# Mutating a nanobody against a bacterial flavin reductase-like protein

An arginine on one of the target's loops offers a binder both a positive charge and a long side chain to pack against. It sits among other arginines and tryptophans in the target, a bacterial flavin reductase-like domain-containing protein. All structures and binding changes here are computed, and only experiments could confirm them.

Target sequence: MENFKQIDPAEITDNFIRAIGREWMLVTAGNRESCNTMTASWGLIGFIWGRPVAQFVIRPQRYTREFVDREERATLSFFSPEYRAALEYCGSRTGRTEDKIRNAGLTVACTDDGVPAPAEARLILQCRKLYVGRIRPEGFVDRSCDTKWYPQHDYHEVYIAEIERAYVRK

Starting nanobody: QVQLQESGGGLVQPGGSLRLSCAASGSIFSKYTMGWYRQAPGKQRELVAAIDKKGGAGYADSVKGRFTISRDNAKNTVYLQMNSLKPEDTAVYYCTADDIPGGLWYWGQGTQVTVSS

Computed backbone of the complex, before any changes:
């Protein structure tokens, strides 16, 4: 992480409503030899179980879910606006059929703990899984969320993970 | 909301061809990545082919060179041309539409393809 400095997660100043919902993020998991990523516009950053956490979600058919499920850690990466095309590419393609990270014009780097992340990010959160669940249809109070987002019942896997390290581009 | 309707499945002999069609309803067909998944009895759904909004296509290794995905934005339709069919291609084929940044994913109801002598 040569071009990054670590900060305490509590010192992150981003507005994550904008950073996740408008700027998007990449969810990356695997190791240096084999990793995959996907674009995500849904998630939460917060504090629960006495620690800073991220919540991110993956539909069960996504290739990246296989990587996230088998790995203890993943990264969430955020980008400056000039990388919008790379995020669109990662969100419209599958790593099952191509080297999506390379074809998006991104480079794989590893954190100090060996966790893969795109080197071109402006903010990288290294996350260690604490809880894995799934959106349950019984939990919807506003049923339109169920019918709009899950008409085929492919409810997202829900990951809550401790933010172990935060890297900000120098 | 997008609704997807597949057609073109059926019984075909090994070495034969079929063309699947998927008609999409909804106002924003051109922004979706379209795709085909298949599910054989007792197996999980697997990706067959996908085509992004700019026409870039990707294929599972098991079908490369035999299947071709294409889209016609004027007709809101995606196609899967399946050539040199083998018994292991027997499955229910599902059309998909997804917009990951928008958090949307749709499945069709499926069409049966059976490759048997």
């Amino acid at each position: 992480m040569e071009n990054f400095k670590q900060i305490d997660p509590a010192e992150i100043t981003d507005n994550f409503i904008r950073a996740i919902g408008r700027e998007w993020m990449l969810v990356t998991a695997g190791n240096r030899e084999s990793c995959n990523t996907m674009t995500a516009s849904w998630g939460l950053i917060g504090f629960i179980w006495g620690r800073p956490v991220a919540q991110f979600v993956i539909r069960p058919q996504r290739y990246t879910r296989e990587f996230v499920d088998r790995e203890e850690r993943a990264t969430l990466s955020f980008f400056s606006p000039e990388y919008r095309a790379a995020l669109e590419y990662c969100g419209s393609r599958t790593g099952r059929t191509e080297d999506k990270i390379r074809n998006a014009g991104l480079t794989v780097a590893c954190t100090d703990d060996g966790v893969p992340a795109p080197a071109e990010a402006r903010l990288i959160l290294q996350c260690r899984k604490l809880y894995v669940g799934r959106i349950r249809p019984e939990g919807f109070v506003d049923r339109s969320c169920d019918t709009k987002w899950y008409p085929q019942h492919d409810y997202h896997e829900v990951y809550i993970a401790e933010i172990e390290r935060a890297y900000v581009r120098k | 909301q997008v609704q997807l309707q597949e057609s073109g499945g059926g019984l075909v002999q090994p070495g034969g061809s079929l063309r699947l069609s998927c008609a999409a309803s909804g106002s924003i067909f051109s922004k979706y990545t379209m795709g085909w998944y298949r599910q054989a009895p007792g197996k999980q759904r697997e990706l067959v082919a996908a085509i992004d909004k700019k026409g870039g296509a990707g294929y599972a290794d098991s079908v490369k060179g035999r299947f071709t995905i294409s889209r016609d934005n004027a007709k809101n339709t995606v196609y899967l041309q399946m050539n040199s069919l083998k018994p292991e291609d027997t499955a229910v084929y599902y059309c998909t539409a997804d917009d990951i940044p928008g958090g949307l994913w749709y499945w069709g109801q499926g069409t049966q393809v059976t490759v048997s002598s």

That arginine is target Arg62. Numbering is sequential along each chain, not by an antibody scheme. Every mutation is in the nanobody, and each step is compared with the parent sequence, the best design so far.

## Step 1: p.Gly58Asp/p.Leu104Ile

With p.Gly58Asp/p.Leu104Ile, computed binding goes down. In the parent, CDR2 Gly58 grazes target Thr97, and CDR3 Leu104 packs against target Trp149. The variant has no reliable pose, so the cause is unclear, and the parent stays.

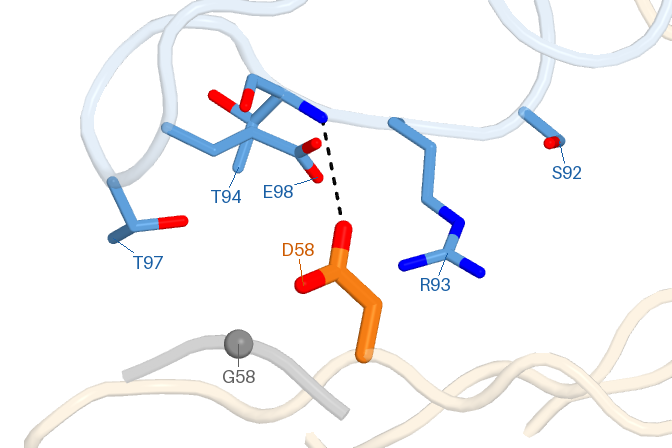
The p.Gly58Asp site near target Thr94, Thr97 and Glu98, with the old residue gray, the new orange and the target blue. Here and below, any dashes link polar atoms that lie close in one sampled model; the discussion ignores those that don't recur across predictions.

## Step 2: p.Tyr59Lys/p.Asp98Leu/p.Leu104Tyr

Computed binding goes down for p.Tyr59Lys/p.Asp98Leu/p.Leu104Tyr, which is dropped. Leucine cannot reproduce the salt bridge from CDR3 Asp98 to target Arg62. However, Leu104 and the marginal Tyr59 in CDR2 also change, and the uncertain pose cannot separate their effects.

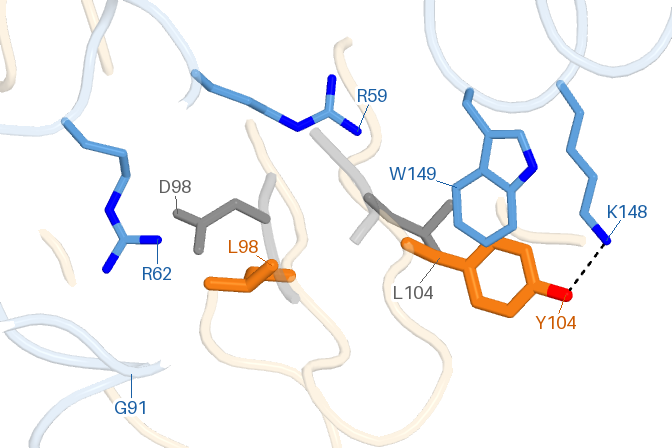
Mutations p.Leu104Tyr/p.Asp98Leu with target Arg59, Arg62 and Trp149.

## Step 3: p.Ile100Phe/p.Gly103Ile

The pair p.Ile100Phe/p.Gly103Ile sends computed binding down and is discarded. In the parent's CDR3, Ile100 nestles against target Thr39, Arg62 and Gly91, while Gly103's backbone hydrogen-bonds to target Arg59. Bulkier hydrophobic groups may crowd these spots, though no dependable pose shows it.

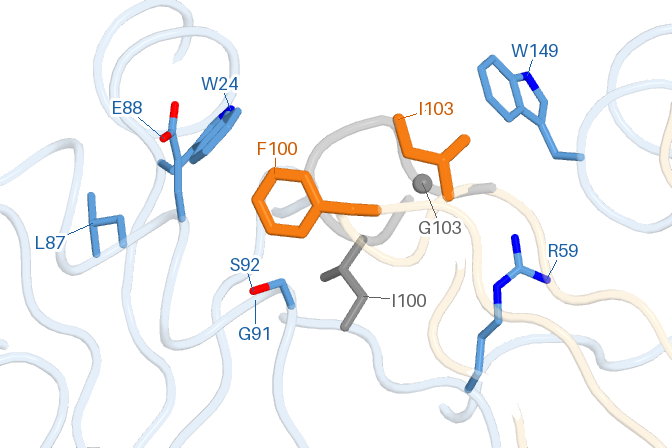
Mutations p.Ile100Phe/p.Gly103Ile with target Trp24, Arg59, Gly91 and Trp149.

## Step 4: p.Thr33Ser/p.Tyr59Phe/p.Gly102Asn

After p.Thr33Ser/p.Tyr59Phe/p.Gly102Asn, computed binding goes down. CDR1 Thr33 hydrogen-bonds to the backbone of target Ser92, as serine could in principle, while Tyr59 and CDR3 Gly102 only brush the target. These contacts do not explain the loss, and the new pose is unreliable. The parent is retained.

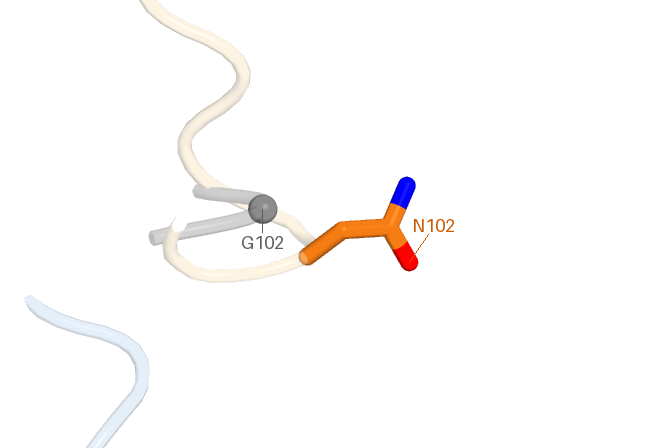
The p.Gly102Asn site, with no target residue close enough to draw.

## Step 5: p.Asp52Glu/p.Leu104Lys/p.Tyr106Pro

Computed binding goes down with p.Asp52Glu/p.Leu104Lys/p.Tyr106Pro. The mutations lengthen CDR2 Asp52, which salt-bridges to target Arg93, put a charge where Leu104 meets target Trp149, and remove a CDR3 aromatic ring resting on target Pro151. Any could matter. No clear pose emerges, and none is kept.

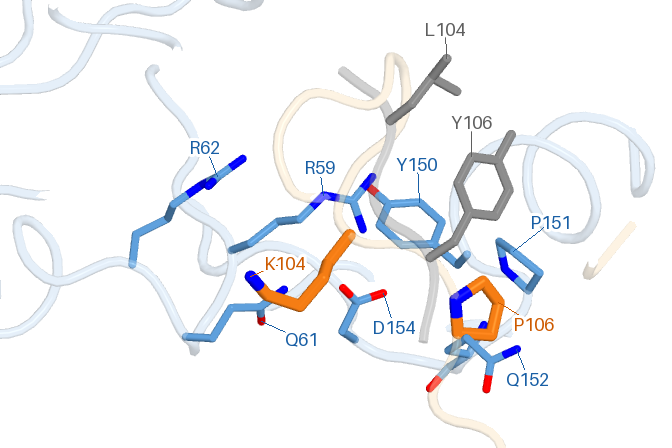
Mutations p.Leu104Lys/p.Tyr106Pro laid onto the parent's pose, with target Arg62, Pro151 and Gln152.

## Step 6: p.Asp52Leu/p.Leu104Ile

For p.Asp52Leu/p.Leu104Ile, computed binding goes down, and the parent remains. Leu52 cannot form a salt bridge with target Arg93, and Ile104 moves the branch point of the side chain facing target Trp149. Without a trustworthy pose, neither can be singled out.

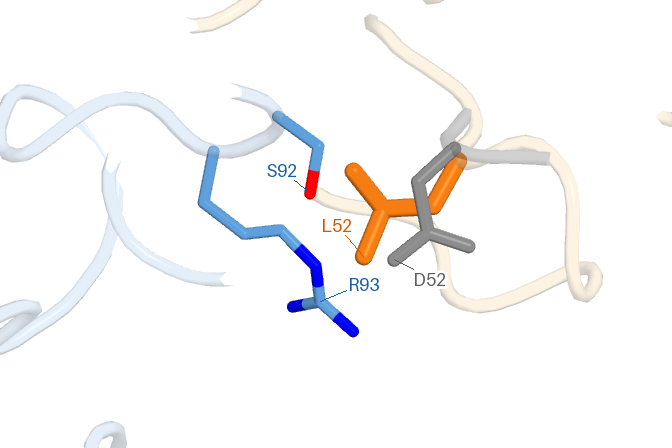
Mutation p.Asp52Leu laid onto the parent's pose, with target Ser92 and Arg93.

## Step 7: p.Gly102Tyr

With p.Gly102Tyr, computed binding goes up. Glycine only skimmed target Ser41, Trp42 and Trp149, whereas tyrosine packs on target Trp24. Nanobody Pro101 gains packing on target Thr39 and Gly91, and framework Trp107 gains a hydrogen bond to target Asp154. The added ring plausibly seats the loop better, outweighing the loss of Asp98's salt bridge. This becomes the parent sequence.

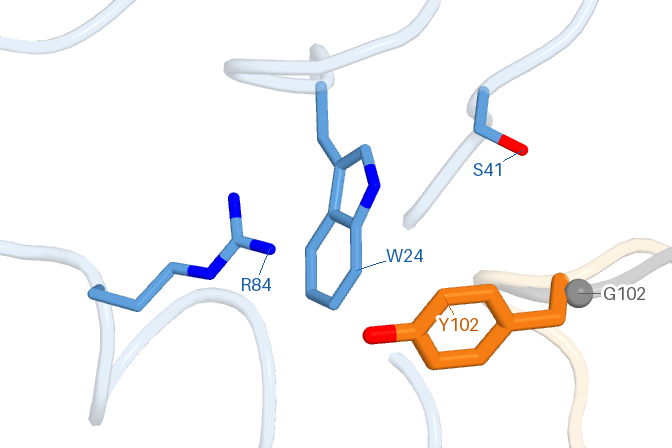
Mutation p.Gly102Tyr with target Trp24, Ser41 and Arg84.

## Step 8: p.Ile100Val/p.Tyr102Pro/p.Trp105Phe

The set p.Ile100Val/p.Tyr102Pro/p.Trp105Phe takes computed binding up and is carried forward. Val100 packs on target Thr39 instead of Arg62 and Gly91. Pro102 trades target Trp24 for Trp149 and hydrogen-bonds through its backbone to target Trp42. CDR3 Phe105 keeps tryptophan's contacts with target Arg59, Gln61 and Arg62. Asp98's salt bridge returns, though Pro101 loses contacts. Proline may stiffen the loop usefully, but its contribution is not isolated.

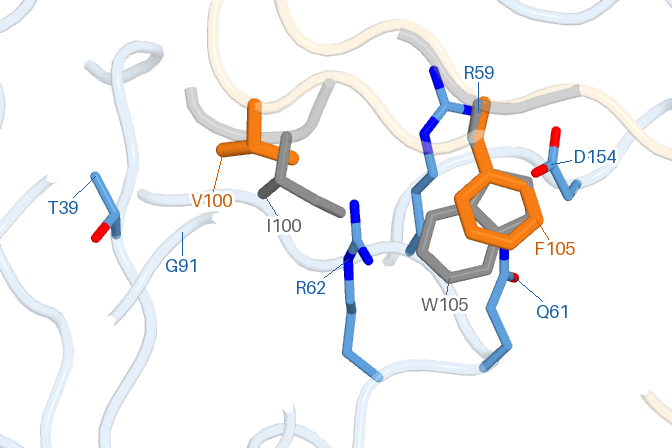
Mutations p.Trp105Phe/p.Ile100Val with target Thr39, Arg59, Gln61 and Arg62.

## Step 9: p.Thr33Asp

Computed binding goes down sharply with p.Thr33Asp, which is rejected. No convincing pose remains. Threonine can donate a hydrogen bond to the backbone of target Ser92, whereas a charged aspartate cannot and is costly to bury. That probably matters more here than the target's nearby positive charges.

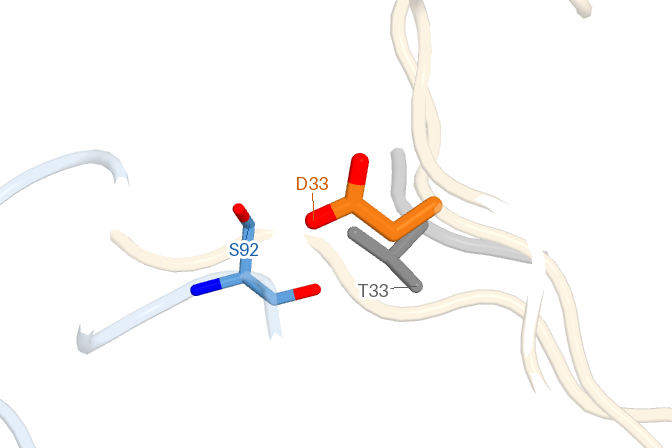
Mutation p.Thr33Asp beside target Ser92.

## Step 10: p.Asp52Phe/p.Gly103Asp

On making p.Asp52Phe/p.Gly103Asp, computed binding goes up, giving a new parent sequence. Asp103 keeps the backbone bond to target Arg59 and adds salt bridges to Arg59 and Arg62, plus a hydrogen bond to target His156. An acid appears well matched to this basic pocket. Phe52 gives up the salt bridge to target Arg93 but packs on Arg93 and Thr94; aromatic rings stack well against arginine. The credit cannot be divided between the mutations.

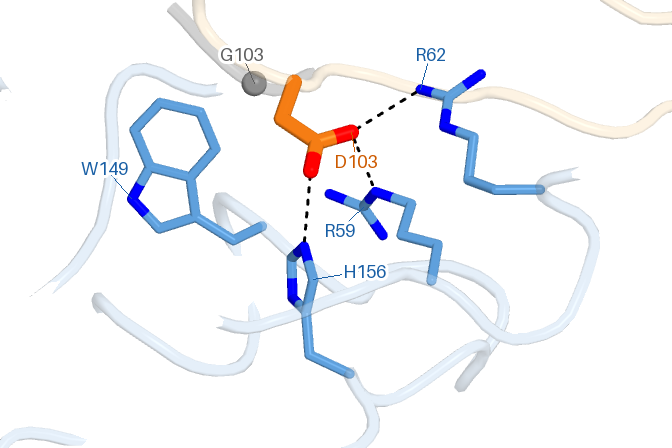
Mutation p.Gly103Asp with target Arg59, Arg62, Trp149 and His156.

## Step 11: p.Thr33Asn/p.Lys53Arg/p.Ala57Pro

With p.Thr33Asn/p.Lys53Arg/p.Ala57Pro, computed binding goes down, so the parent stays. Asn33 preserves the hydrogen bond to target Ser92. In CDR2, Lys53 packed on that serine, but Arg53 only grazes it and target Glu88, while position 57 has no steady contact either way. The looser packing may contribute.

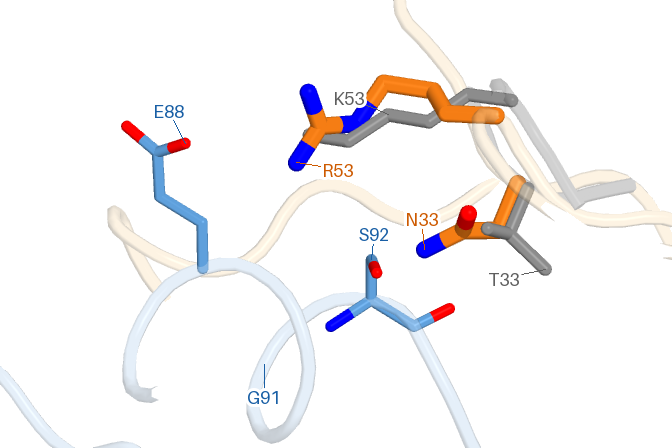
Mutations p.Thr33Asn/p.Lys53Arg with target Glu88, Gly91 and Ser92.

## Step 12: p.Phe52Tyr/p.Gly58Gln

Computed binding goes down steeply for p.Phe52Tyr/p.Gly58Gln, and both are dropped. Yet both residues hydrogen-bond to the backbone of target Thr94, and Gln58 also bonds to target Thr97 and Glu98. Meanwhile, nanobody Gly55 loses its bond to target Arg93, and Val100 leaves target Thr39. The contacts do not readily explain so large a fall; new hydrogen bonds need not repay the cost of displacing water or shifting a loop.

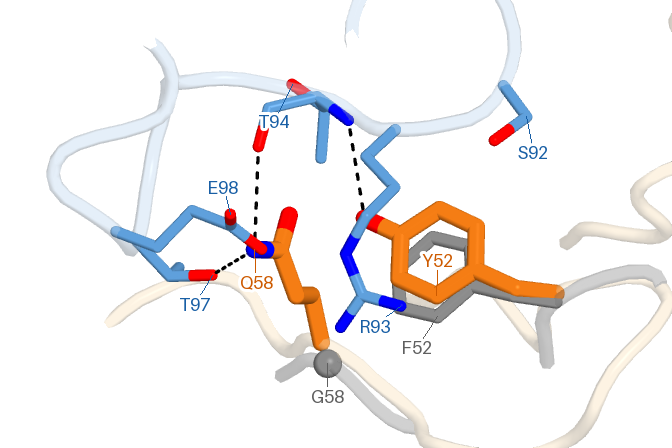
Mutations p.Phe52Tyr/p.Gly58Gln with target Arg93, Thr94, Thr97 and Glu98.

## Step 13: p.Phe52Asp/p.Phe105Trp

Restoring the starting residues through p.Phe52Asp/p.Phe105Trp brings computed binding down. Asp52 regains its salt bridge to target Arg93 but lacks the packing on Thr94, and Gly55's backbone bond disappears. Trp105 touches the same residues as Phe105. This hints that ring packing outweighs charge pairing at 52, although 105 could contribute. Both phenylalanines stay.

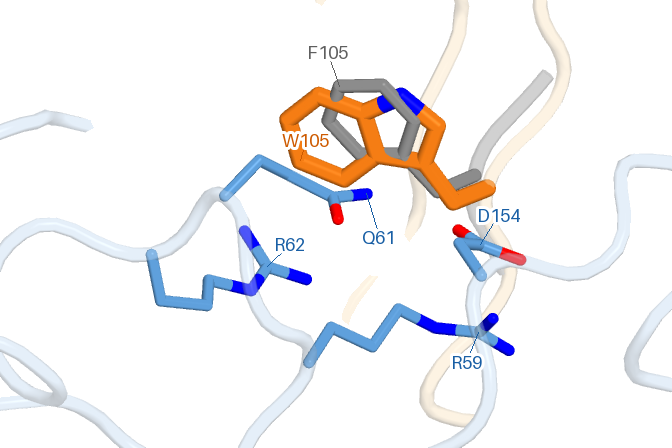
Mutation p.Phe105Trp with target Arg59, Gln61 and Arg62.

## Step 14: p.Phe52Leu/p.Tyr59Asp/p.Phe105Leu

Under p.Phe52Leu/p.Tyr59Asp/p.Phe105Leu, computed binding goes down by a wide margin, and the parent is unchanged. The pose is unresolved. Leucine may be a poor substitute for the flat rings lying against target Arg93 and the Arg59–Arg62 stretch, but the new charge at nanobody position 59 could also be responsible.

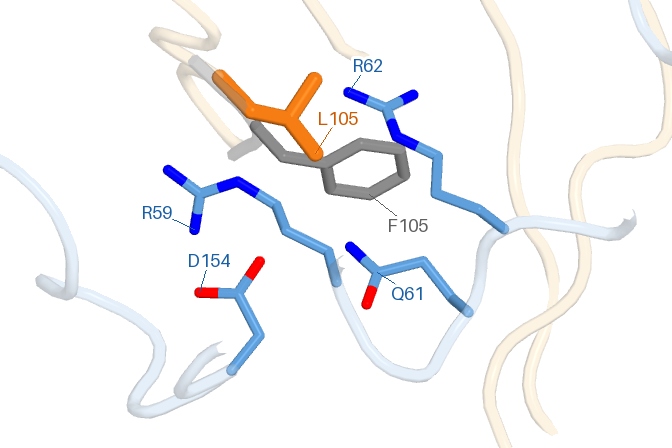
Mutation p.Phe105Leu with target Arg59, Gln61 and Arg62.

## Step 15: p.Ala57Pro/p.Asp99Arg/p.Val100Ile

With p.Ala57Pro/p.Asp99Arg/p.Val100Ile, computed binding goes up, and all are kept. CDR3 Asp99 had no steady contact, whereas Arg99 hydrogen-bonds to target Arg62 through its backbone, so its charge may be incidental. Ile100 retains valine's packing on target Thr39 and Gly91, reaches Arg62 and adds a backbone-to-backbone bond with Gly91. Pro57 stays clear of the target, and Pro101 loses some packing. A better-seated CDR3 is a plausible explanation.

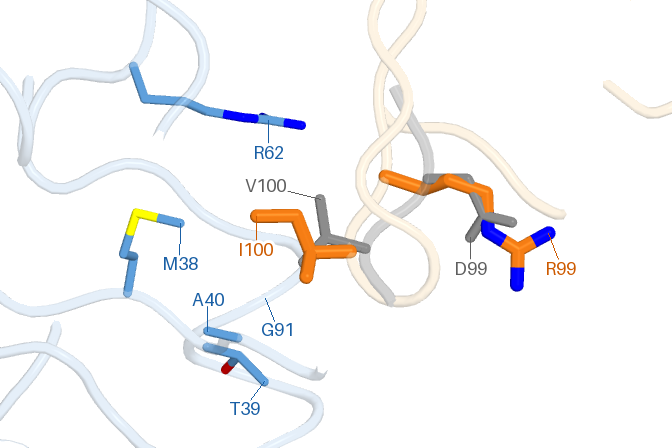
Mutations p.Val100Ile/p.Asp99Arg with target Thr39, Arg62 and Gly91.

## The resulting design

The best design carries p.Asp52Phe/p.Ala57Pro/p.Asp99Arg/p.Gly102Pro/p.Gly103Asp/p.Trp105Phe. Its computed binding is far above that of the starting nanobody, and its interface is predicted with confidence.

Final nanobody: QVQLQESGGGLVQPGGSLRLSCAASGSIFSKYTMGWYRQAPGKQRELVAAIFKKGGPGYADSVKGRFTISRDNAKNTVYLQMNSLKPEDTAVYYCTADRIPPDLFYWGQGTQVTVSS

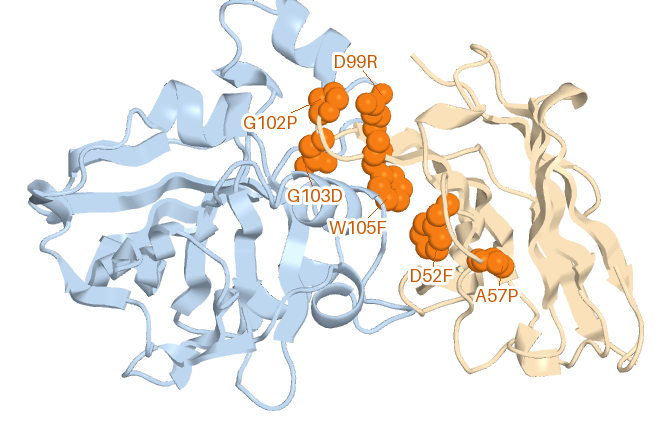
The final complex, with the target pale blue, the nanobody pale orange and side chains differing from the start as orange spheres.

## What this target wants

The predictions favor a CDR3 built around target Arg59 and Arg62, with acids at nanobody positions 98 and 103. Around them, they favor a branched hydrophobic residue at 100, prolines at 101 and 102 and leucine at 104 toward target Trp24 and Trp149, and phenylalanine at 105 against target Gln61. Framework Leu47 and Trp107 add packing on target Arg96 and Gln61, respectively.

At target Ser92–Thr94, the predictions favor a neutral hydrogen-bond donor, threonine, at nanobody position 33 and phenylalanine at 52. The clearest thing to avoid is aspartate at 33. Replacing Gly58, Tyr59 or Leu104, or putting leucine at 52 or 105, also accompanies lower computed binding, though only in combinations. Acids appear to help where they can pair directly with an arginine, and extra hydrogen bonds alone do not ensure a predicted gain.